# A nanobody against biotin carboxyl carrier protein

Let's begin with the surface our nanobody covered: a patch of short strands and connecting loops, where hydrophobic side chains lay among charged ones. It belongs to the biotin carboxyl carrier protein of acetyl-CoA carboxylase, from Pseudomonadota.

Here is the target: MLEVTAPFVGIFYRAPRPGAPPYIEVGSQVVEDTTIGIIEVMKLMNAVRAEARGTVVEILVADGAVVEYGQALVRISRGAQRG

And the starting nanobody: QVQLQESGGGLVQAGGSLRLSCAASGSTSNIAIMGWYRQAPGKEREFVAAISRGGSTLYADSVKGRFTISRDNAKNTVYLQMNSLKPEDTAVYYCAVRISGYYGEQYWGQGTQVTVSS

In silico complex, binder last:
């Protein structure tokens, strides 16, 4: 189980704009460069990448919520074949 | 409906220090993030530092180790302690506050000039 954490403080968004589909959902397959969300710092938008391969198992932060440095955003299962 | 009052700018020699302050007034209960941007002549406005109500910080790489952001939540005031100033730090420094919430408002101060002489 791997956590994608906030690399800095900001406002977390699940989608690229209001009304758009989220970048990911529980069950989504991701790779290292998959965008999982955006952190906005004072109106500057910064994509957050998964930085791992796997399946999204949990989304831990509400759309539009403040996140702090190091806060877990998403949990990814890397799969049983590594076991 | 947030008003911002900046202070502390001025002229200082390289190697010196300044402390900027920015007090927020008005509808301040939902301020989540306070911070500073700067704009040097002929350049785009750039992020300097931000701090959340919870105390998490972010700094631009160019100021890490020299600048410290802090806030007093009771006074709705953000501070920028600027040490080891360089001529490259010369800019208008803008206070900004970000209201919590989905695509919420951001308010800007009018800016305060910081000039660092050689």
């Amino acid at each position: 189980m791997l956590e994608v954490t906030a690399p800095f403080v900001g406002i977390f968004y699940r989608a690229p704009r209001p009304g758009a589909p989220p970048y990911i959902e529980v069950g989504s397959q991701v790779v290292e460069d998959t965008t999982i969300g955006i952190i906005e710092v004072m109106k500057l938008m910064n994509a957050v990448r998964a930085e791992a391969r796997g399946t999204v198992v949990e989304i831990l932060v509400a759309d539009g919520a403040v996140v702090e440095y190091g806060q877990a955003l998403v949990r990814i299962s890397r799969g049983a074949q590594r076991g | 409906q947030v008003q911002l009052q900046e202070s502390g700018g001025g002229l200082v020699q390289a190697g010196g220090s300044l402390r900027l302050s920015c007090a927020a007034s008005g509808s301040t209960s939902n301020i989540a993030i306070m911070g500073w941007y700067r704009q040097a002549p002929g350049k785009e406005r750039e992020f300097v530092a931000a701090i959340s109500r919870g105390g998490s910080t972010l700094y631009a790489d160019s100021v890490k180790g020299r600048f410290t952001i802090s806030r007093d939540n009771a006074k709705n005031t953000v501070y920028l302690q600027m040490n080891s100033l360089k001529p490259e730090d010369t800019a208008v420094y803008y206070c900004a506050v970000r209201i919590s919430g989905y695509y919420g408002e951001q308010y800007w101060g009018q800016g305060t000039q910081v000039t660092v002489s050689s």

Every structure and every effect I report was computed, not measured. Numbering is sequential along each chain, with no antibody scheme, and substitutions always belong to the binder.

At the start, binder I33, Y37, A50 and Q106 gathered around target M42. CDR2 met target F8, V9 and E68, while CDR3 reached target Y13 and E40. A script chose the substitutions, and each mutant was built from, and compared with, the current lead.

## 1. G54K+Y102K

The way I see it, G54K+Y102K was a predicted gain for binding. In CDR2, K54 settled against target E68, which glycine had only grazed. In CDR3, K102 gave up tyrosine's contact with target P18 but reached G64 and formed a salt bridge with D63. Positive charge plausibly suited these acidic spots, though the effects weren't separated. This became the current lead.

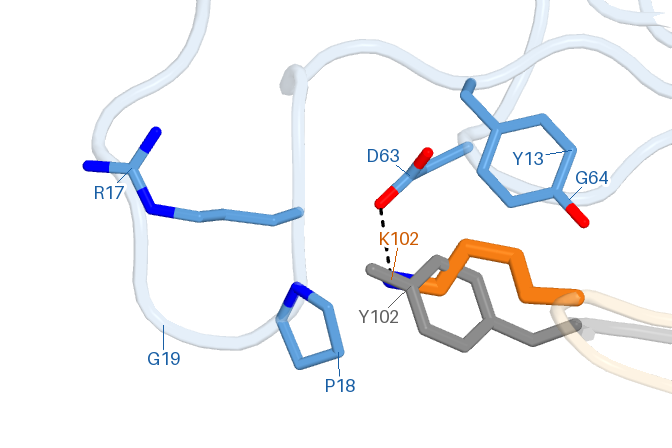
Y102K, with the old side chain gray, the new one orange, and target residues including Y13, D63 and G64 blue. Here and below, any dashes link polar atoms that lie close in one sampled model; the text follows the consensus of the predictions, so the two can differ.

## 2. R98W+Q106L

Here's the takeaway for R98W+Q106L: predicted binding deteriorated sharply. In CDR3, R98 had hydrogen-bonded to target Y13 and paired with E40, while binder Q106 had bonded to the backbone of target M42. The mutant couldn't be placed reliably, so I can only suspect that losing some of this polar chemistry hurt.

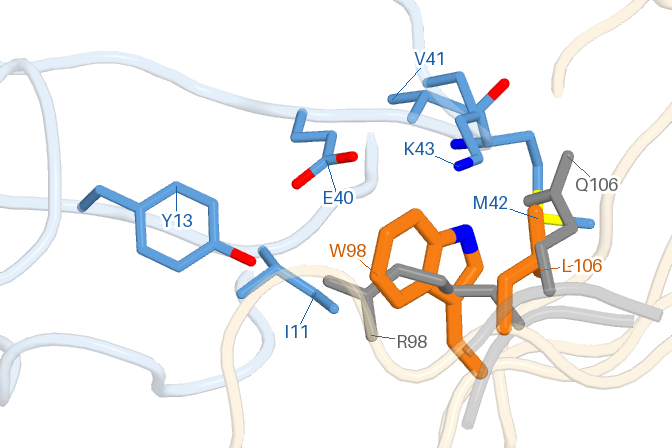
R98W+Q106L near target Y13, E40 and M42.

## 3. A96T+Y103W+G104Y+Q106L

My note on A96T+Y103W+G104Y+Q106L: probably a better binder, by prediction. All four sat in CDR3. W103 kept its backbone bond to target Y13, and its larger ring also reached target R17. Binder Y104 preserved a backbone bond to target K43, and binder T96 stayed peripheral. Binder L106 still packed against target M42 without glutamine's hydrogen bond, which casts suspicion on R98W in mutant 2. All four were carried forward, sharing the credit.

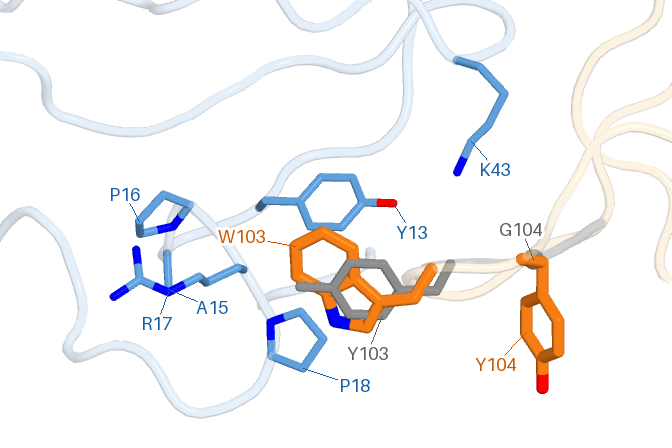
Y103W+G104Y beside target Y13, R17, P18 and K43.

## 4. R98L+W103G

With R98L+W103G made, binding was expected to be far poorer, and no dependable structure emerged. Leucine couldn't reproduce arginine's salt bridge to target E40, and glycine had no ring to lay against target Y13, R17 and P18. Either CDR3 loss could have been responsible.

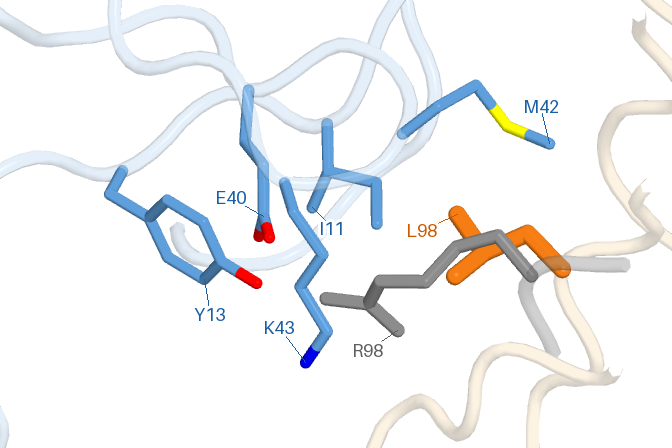
R98L near target I11, Y13 and E40.

## 5. A32E+S56V+E105N+L106F

As I see it, A32E+S56V+E105N+L106F was a large loss for predicted binding. Valine removed the CDR2 hydroxyl that had bonded to target E68, and phenylalanine added bulk where binder L106 had met target M42 and K43. Binder A32 and E105 had been marginal contacts. With the placement uncertain, the cause stayed open.

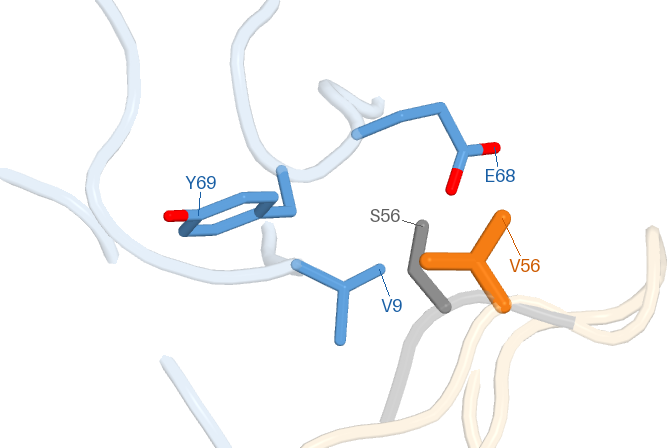
S56V beside target V9, E68 and Y69.

## 6. L58D+E105R

The takeaway for L58D+E105R: modelled binding deteriorated badly. L58 in CDR2 had rested on target F8 and V41, a greasy spot where a carboxylate would be costly to bury. E105R put positive charge near target K43. Both explanations are inferences, since the mutant had no trustworthy bound structure.

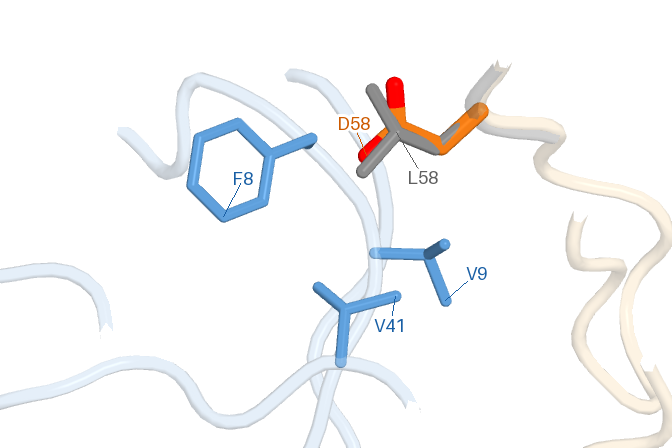
L58D laid onto the earlier design's pose, with target F8, V9 and V41.

## 7. G35I+K54R+T57I+R98L

I marked G35I+K54R+T57I+R98L as probably a much worse binder, going by the prediction. Its position on the target was unresolved. Binder R98, the partner of target Y13 and E40, was gone again, and isoleucine in place of CDR1's tiny G35 may have crowded target M42. The CDR2 substitutions couldn't be judged separately.

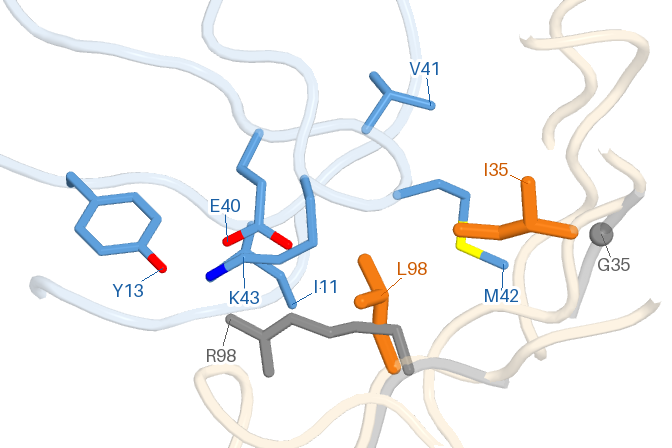
R98L+G35I laid onto the earlier design's pose, with target Y13, E40 and M42.

## 8. S56D+R98T

Once S56D+R98T was made, binding was predicted to be much poorer. Binder D56 kept a bond to the backbone of target Y69 but faced target E68 with a like charge. Binder T98 still touched target I11, without arginine's bonds to Y13 and E40. Notice that the damage appeared to spread: binder K102, itself unchanged, lost its salt bridge to target D63.

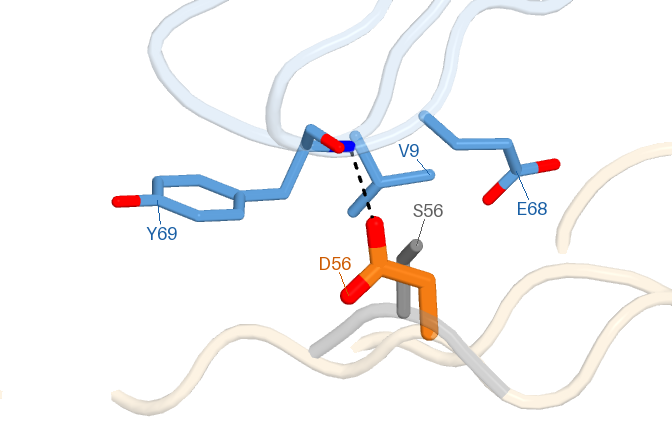
S56D beside target V9, E68 and Y69.

## 9. T57W+R98L+G101Q+E105Q

To my eye, T57W+R98L+G101Q+E105Q was a heavy loss for computed binding. Binder W57 remained at the margin, and binder Q101 and Q105 found no lasting partners. Binder L98 nestled against target I11 and M42, but hydrophobic contact apparently couldn't replace the polar links to target Y13 and E40.

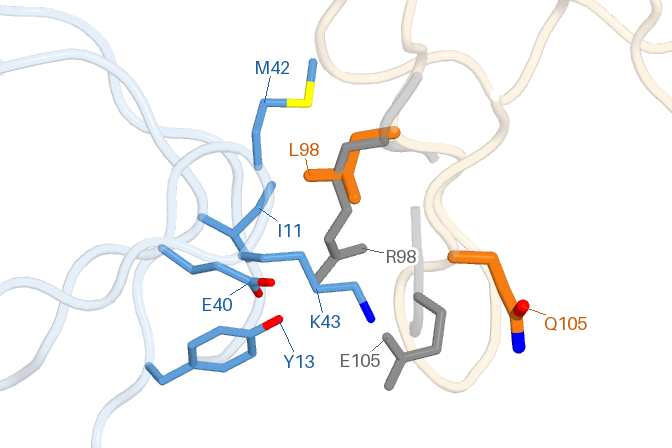
R98L+E105Q near target I11, E40, M42 and K43.

## 10. T57P+T96S+K102R+L106V

Here's the message from T57P+T96S+K102R+L106V: predicted binding fell steeply. The CDR3 substitutions looked conservative, yet arginine reshaped the charged group that had met target D63, and valine shortened the reach toward target M42 and K43. Proline constrained the CDR2 backbone. No reliable complex was available to say which mattered.

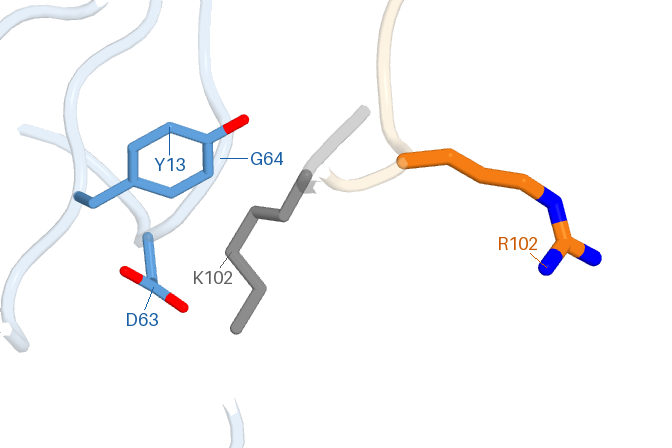
K102R with target Y13, D63 and G64.

## 11. K54G+T57P

My note on K54G+T57P: probably a neutral change in modelled binding. Binder position 54 lost most of its contact with target E68, and position 57 no longer brushed target V9. This hinted that Y102K mattered more in mutant 1, and that proline alone didn't explain mutant 10. Mutant 3 remained the current lead.

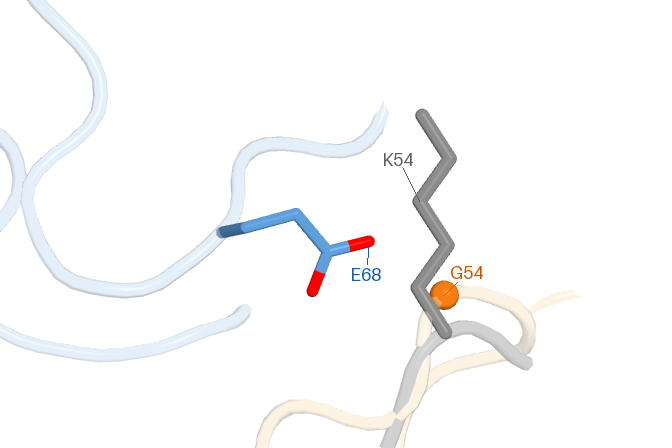
K54G beside target E68.

## 12. R98K+G101V

With R98K+G101V in place, binding was expected to be far poorer. Lysine kept the salt bridge to target E40 but lost the hydrogen bond to Y13, and binder K102 came away from target Y13 and D63. Perhaps arginine's broad, forked tip mattered beyond its charge. However, binder V101, which made no consistent contact, may also have distorted CDR3 by replacing a flexible glycine.

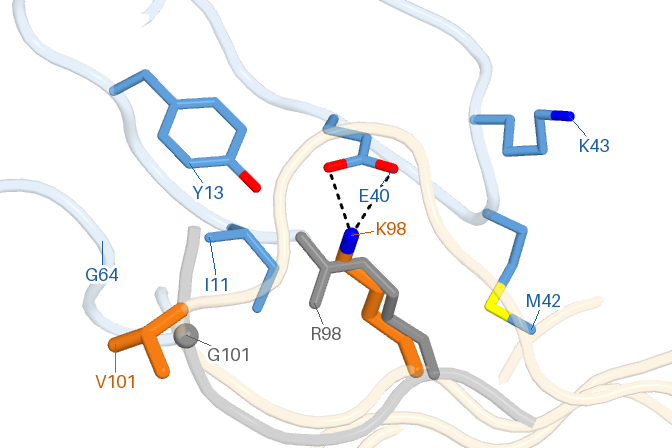
R98K+G101V near target I11, Y13, E40 and G64.

## 13. S52K+L58V+G101L+K102N

The way I read it, S52K+L58V+G101L+K102N was a major predicted loss for binding. It removed a serine bonded to target E68, trimmed the side chain covering target F8 and V41, and erased the charge facing target D63. It also replaced binder G101. Without a credible bound arrangement, I couldn't divide the blame.

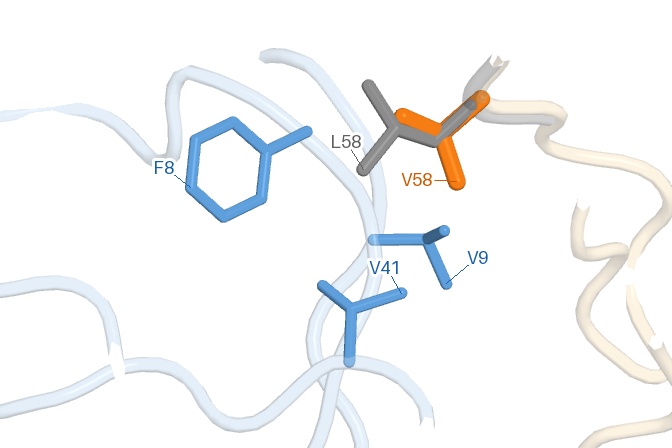
L58V laid onto the earlier design's pose, with target F8, V9 and V41.

## 14. M34I+R98N+Y104D+L106Y

The takeaway for M34I+R98N+Y104D+L106Y: computed binding deteriorated greatly. Binder N98 bonded to the backbone of target M42, leaving Y13 and E40 behind. Binder D104 lost the backbone bond to target K43 and brought negative charge near E40, probably an unwelcome pairing. Binder Y106 held target K43 but lost M42, while I34 in CDR1 stayed peripheral.

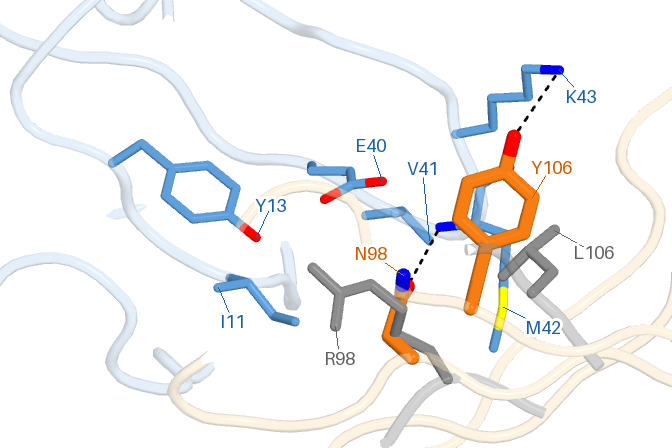
R98N+L106Y near target E40, M42 and K43.

## 15. I33L+T57W

I marked I33L+T57W as probably a better binder, as predicted. In CDR1, L33 exchanged target G10 and I11 for V9 while keeping M42, and binder A50 and T96 now pressed against that methionine too. W57 in CDR2 only skimmed target F8 and V9. A snugger fit around target M42 seemed plausible, though neither substitution was tested alone. This became the current lead.

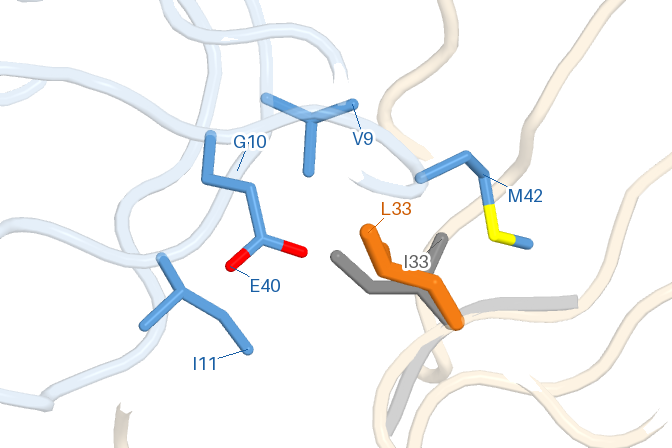
I33L among target V9, G10, I11 and M42.

## 16. S56Y+R98P+W103Y+E105A

Given S56Y+R98P+W103Y+E105A, binding was predicted to be much poorer. Binder Y56 lost serine's hydrogen bonds to target E68 and Y69, and binder P98 lost arginine's links to target Y13 and E40. Binder Y103 kept its ring contacts but not its backbone bond to target Y13, and binder A105 stayed marginal. Much of the packing survived, so the missing polar bonds were the likelier cause.

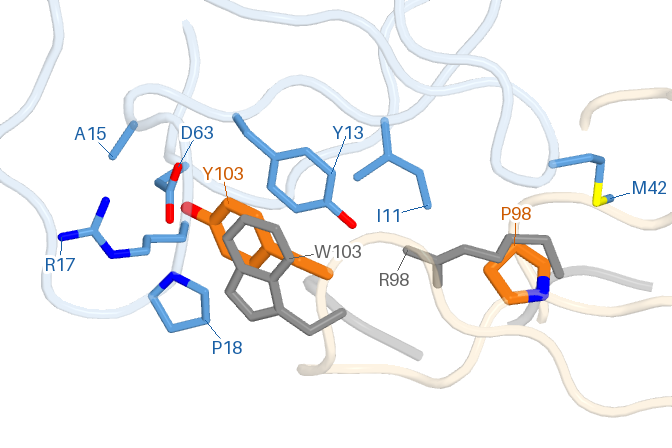
W103Y+R98P near target I11, Y13, R17 and P18.

## 17. W103R+E105S

As I see it, W103R+E105S was a large loss for modelled binding. Neither new CDR3 residue held on to the target, and binder K102 lost its salt bridge to target D63. Binder E105 had hardly been involved, so I suspect the removal of the ring that had covered target Y13, R17 and P18.

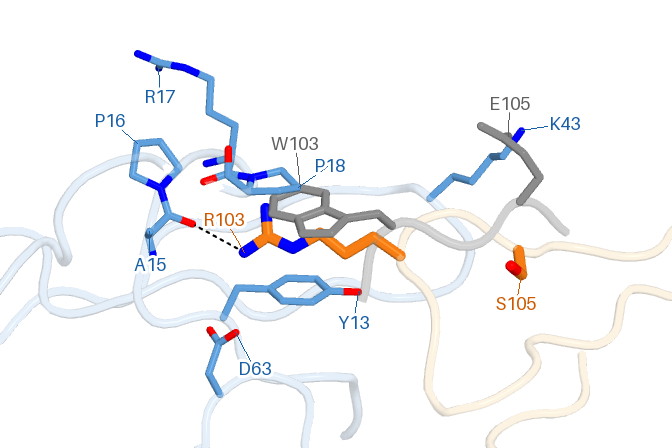
W103R+E105S near target Y13, R17, P18 and K43.

## What this target wants

The best design was mutant 15, with a confidently modelled interface and far better predicted binding than the start. It carried I33L+G54K+T57W+A96T+Y102K+Y103W+G104Y+Q106L.

Here is its sequence: QVQLQESGGGLVQAGGSLRLSCAASGSTSNIALMGWYRQAPGKEREFVAAISRKGSWLYADSVKGRFTISRDNAKNTVYLQMNSLKPEDTAVYYCTVRISGKWYELYWGQGTQVTVSS

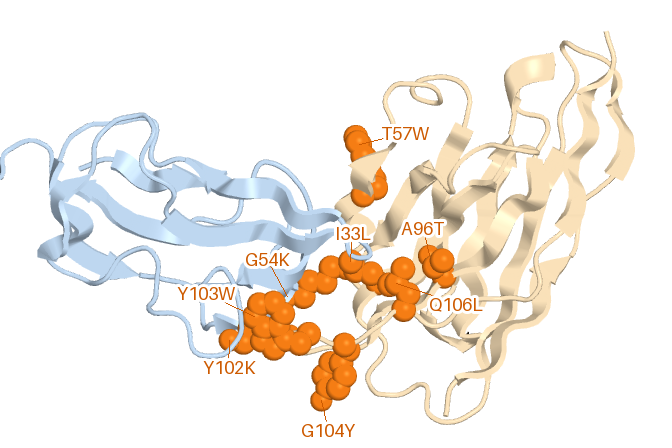
The whole final complex, with the target pale blue, the binder pale orange, and side chains that differ from the start as orange spheres.

So what should you take home? In CDR3, the predictions favored arginine at 98 for target Y13 and E40, lysine at 102 for target D63, and a large aromatic at 103 for target Y13, R17 and P18. These seemed to work together, since K102 often lost contacts in mutants that altered the other two.

Around target M42, they favored a largely hydrophobic enclosure of binder L33, F47, A50, T96 and L106, with framework Y37 bonding to the methionine's backbone. In CDR2, they favored small hydrogen-bonding serines at 52 and 56 for target E68, and leucine at 58 for target F8 and V41. Binder positions 54 and 57 looked more forgiving.

Above all, the predictions argued against replacing binder R98: every mutant that did so fared far worse, though each carried other substitutions too. With the same caveat, they favored keeping binder G101, keeping a ring at 103, and avoiding acidic side chains beside target E40, E68 or the hydrophobic patch at F8 and V41.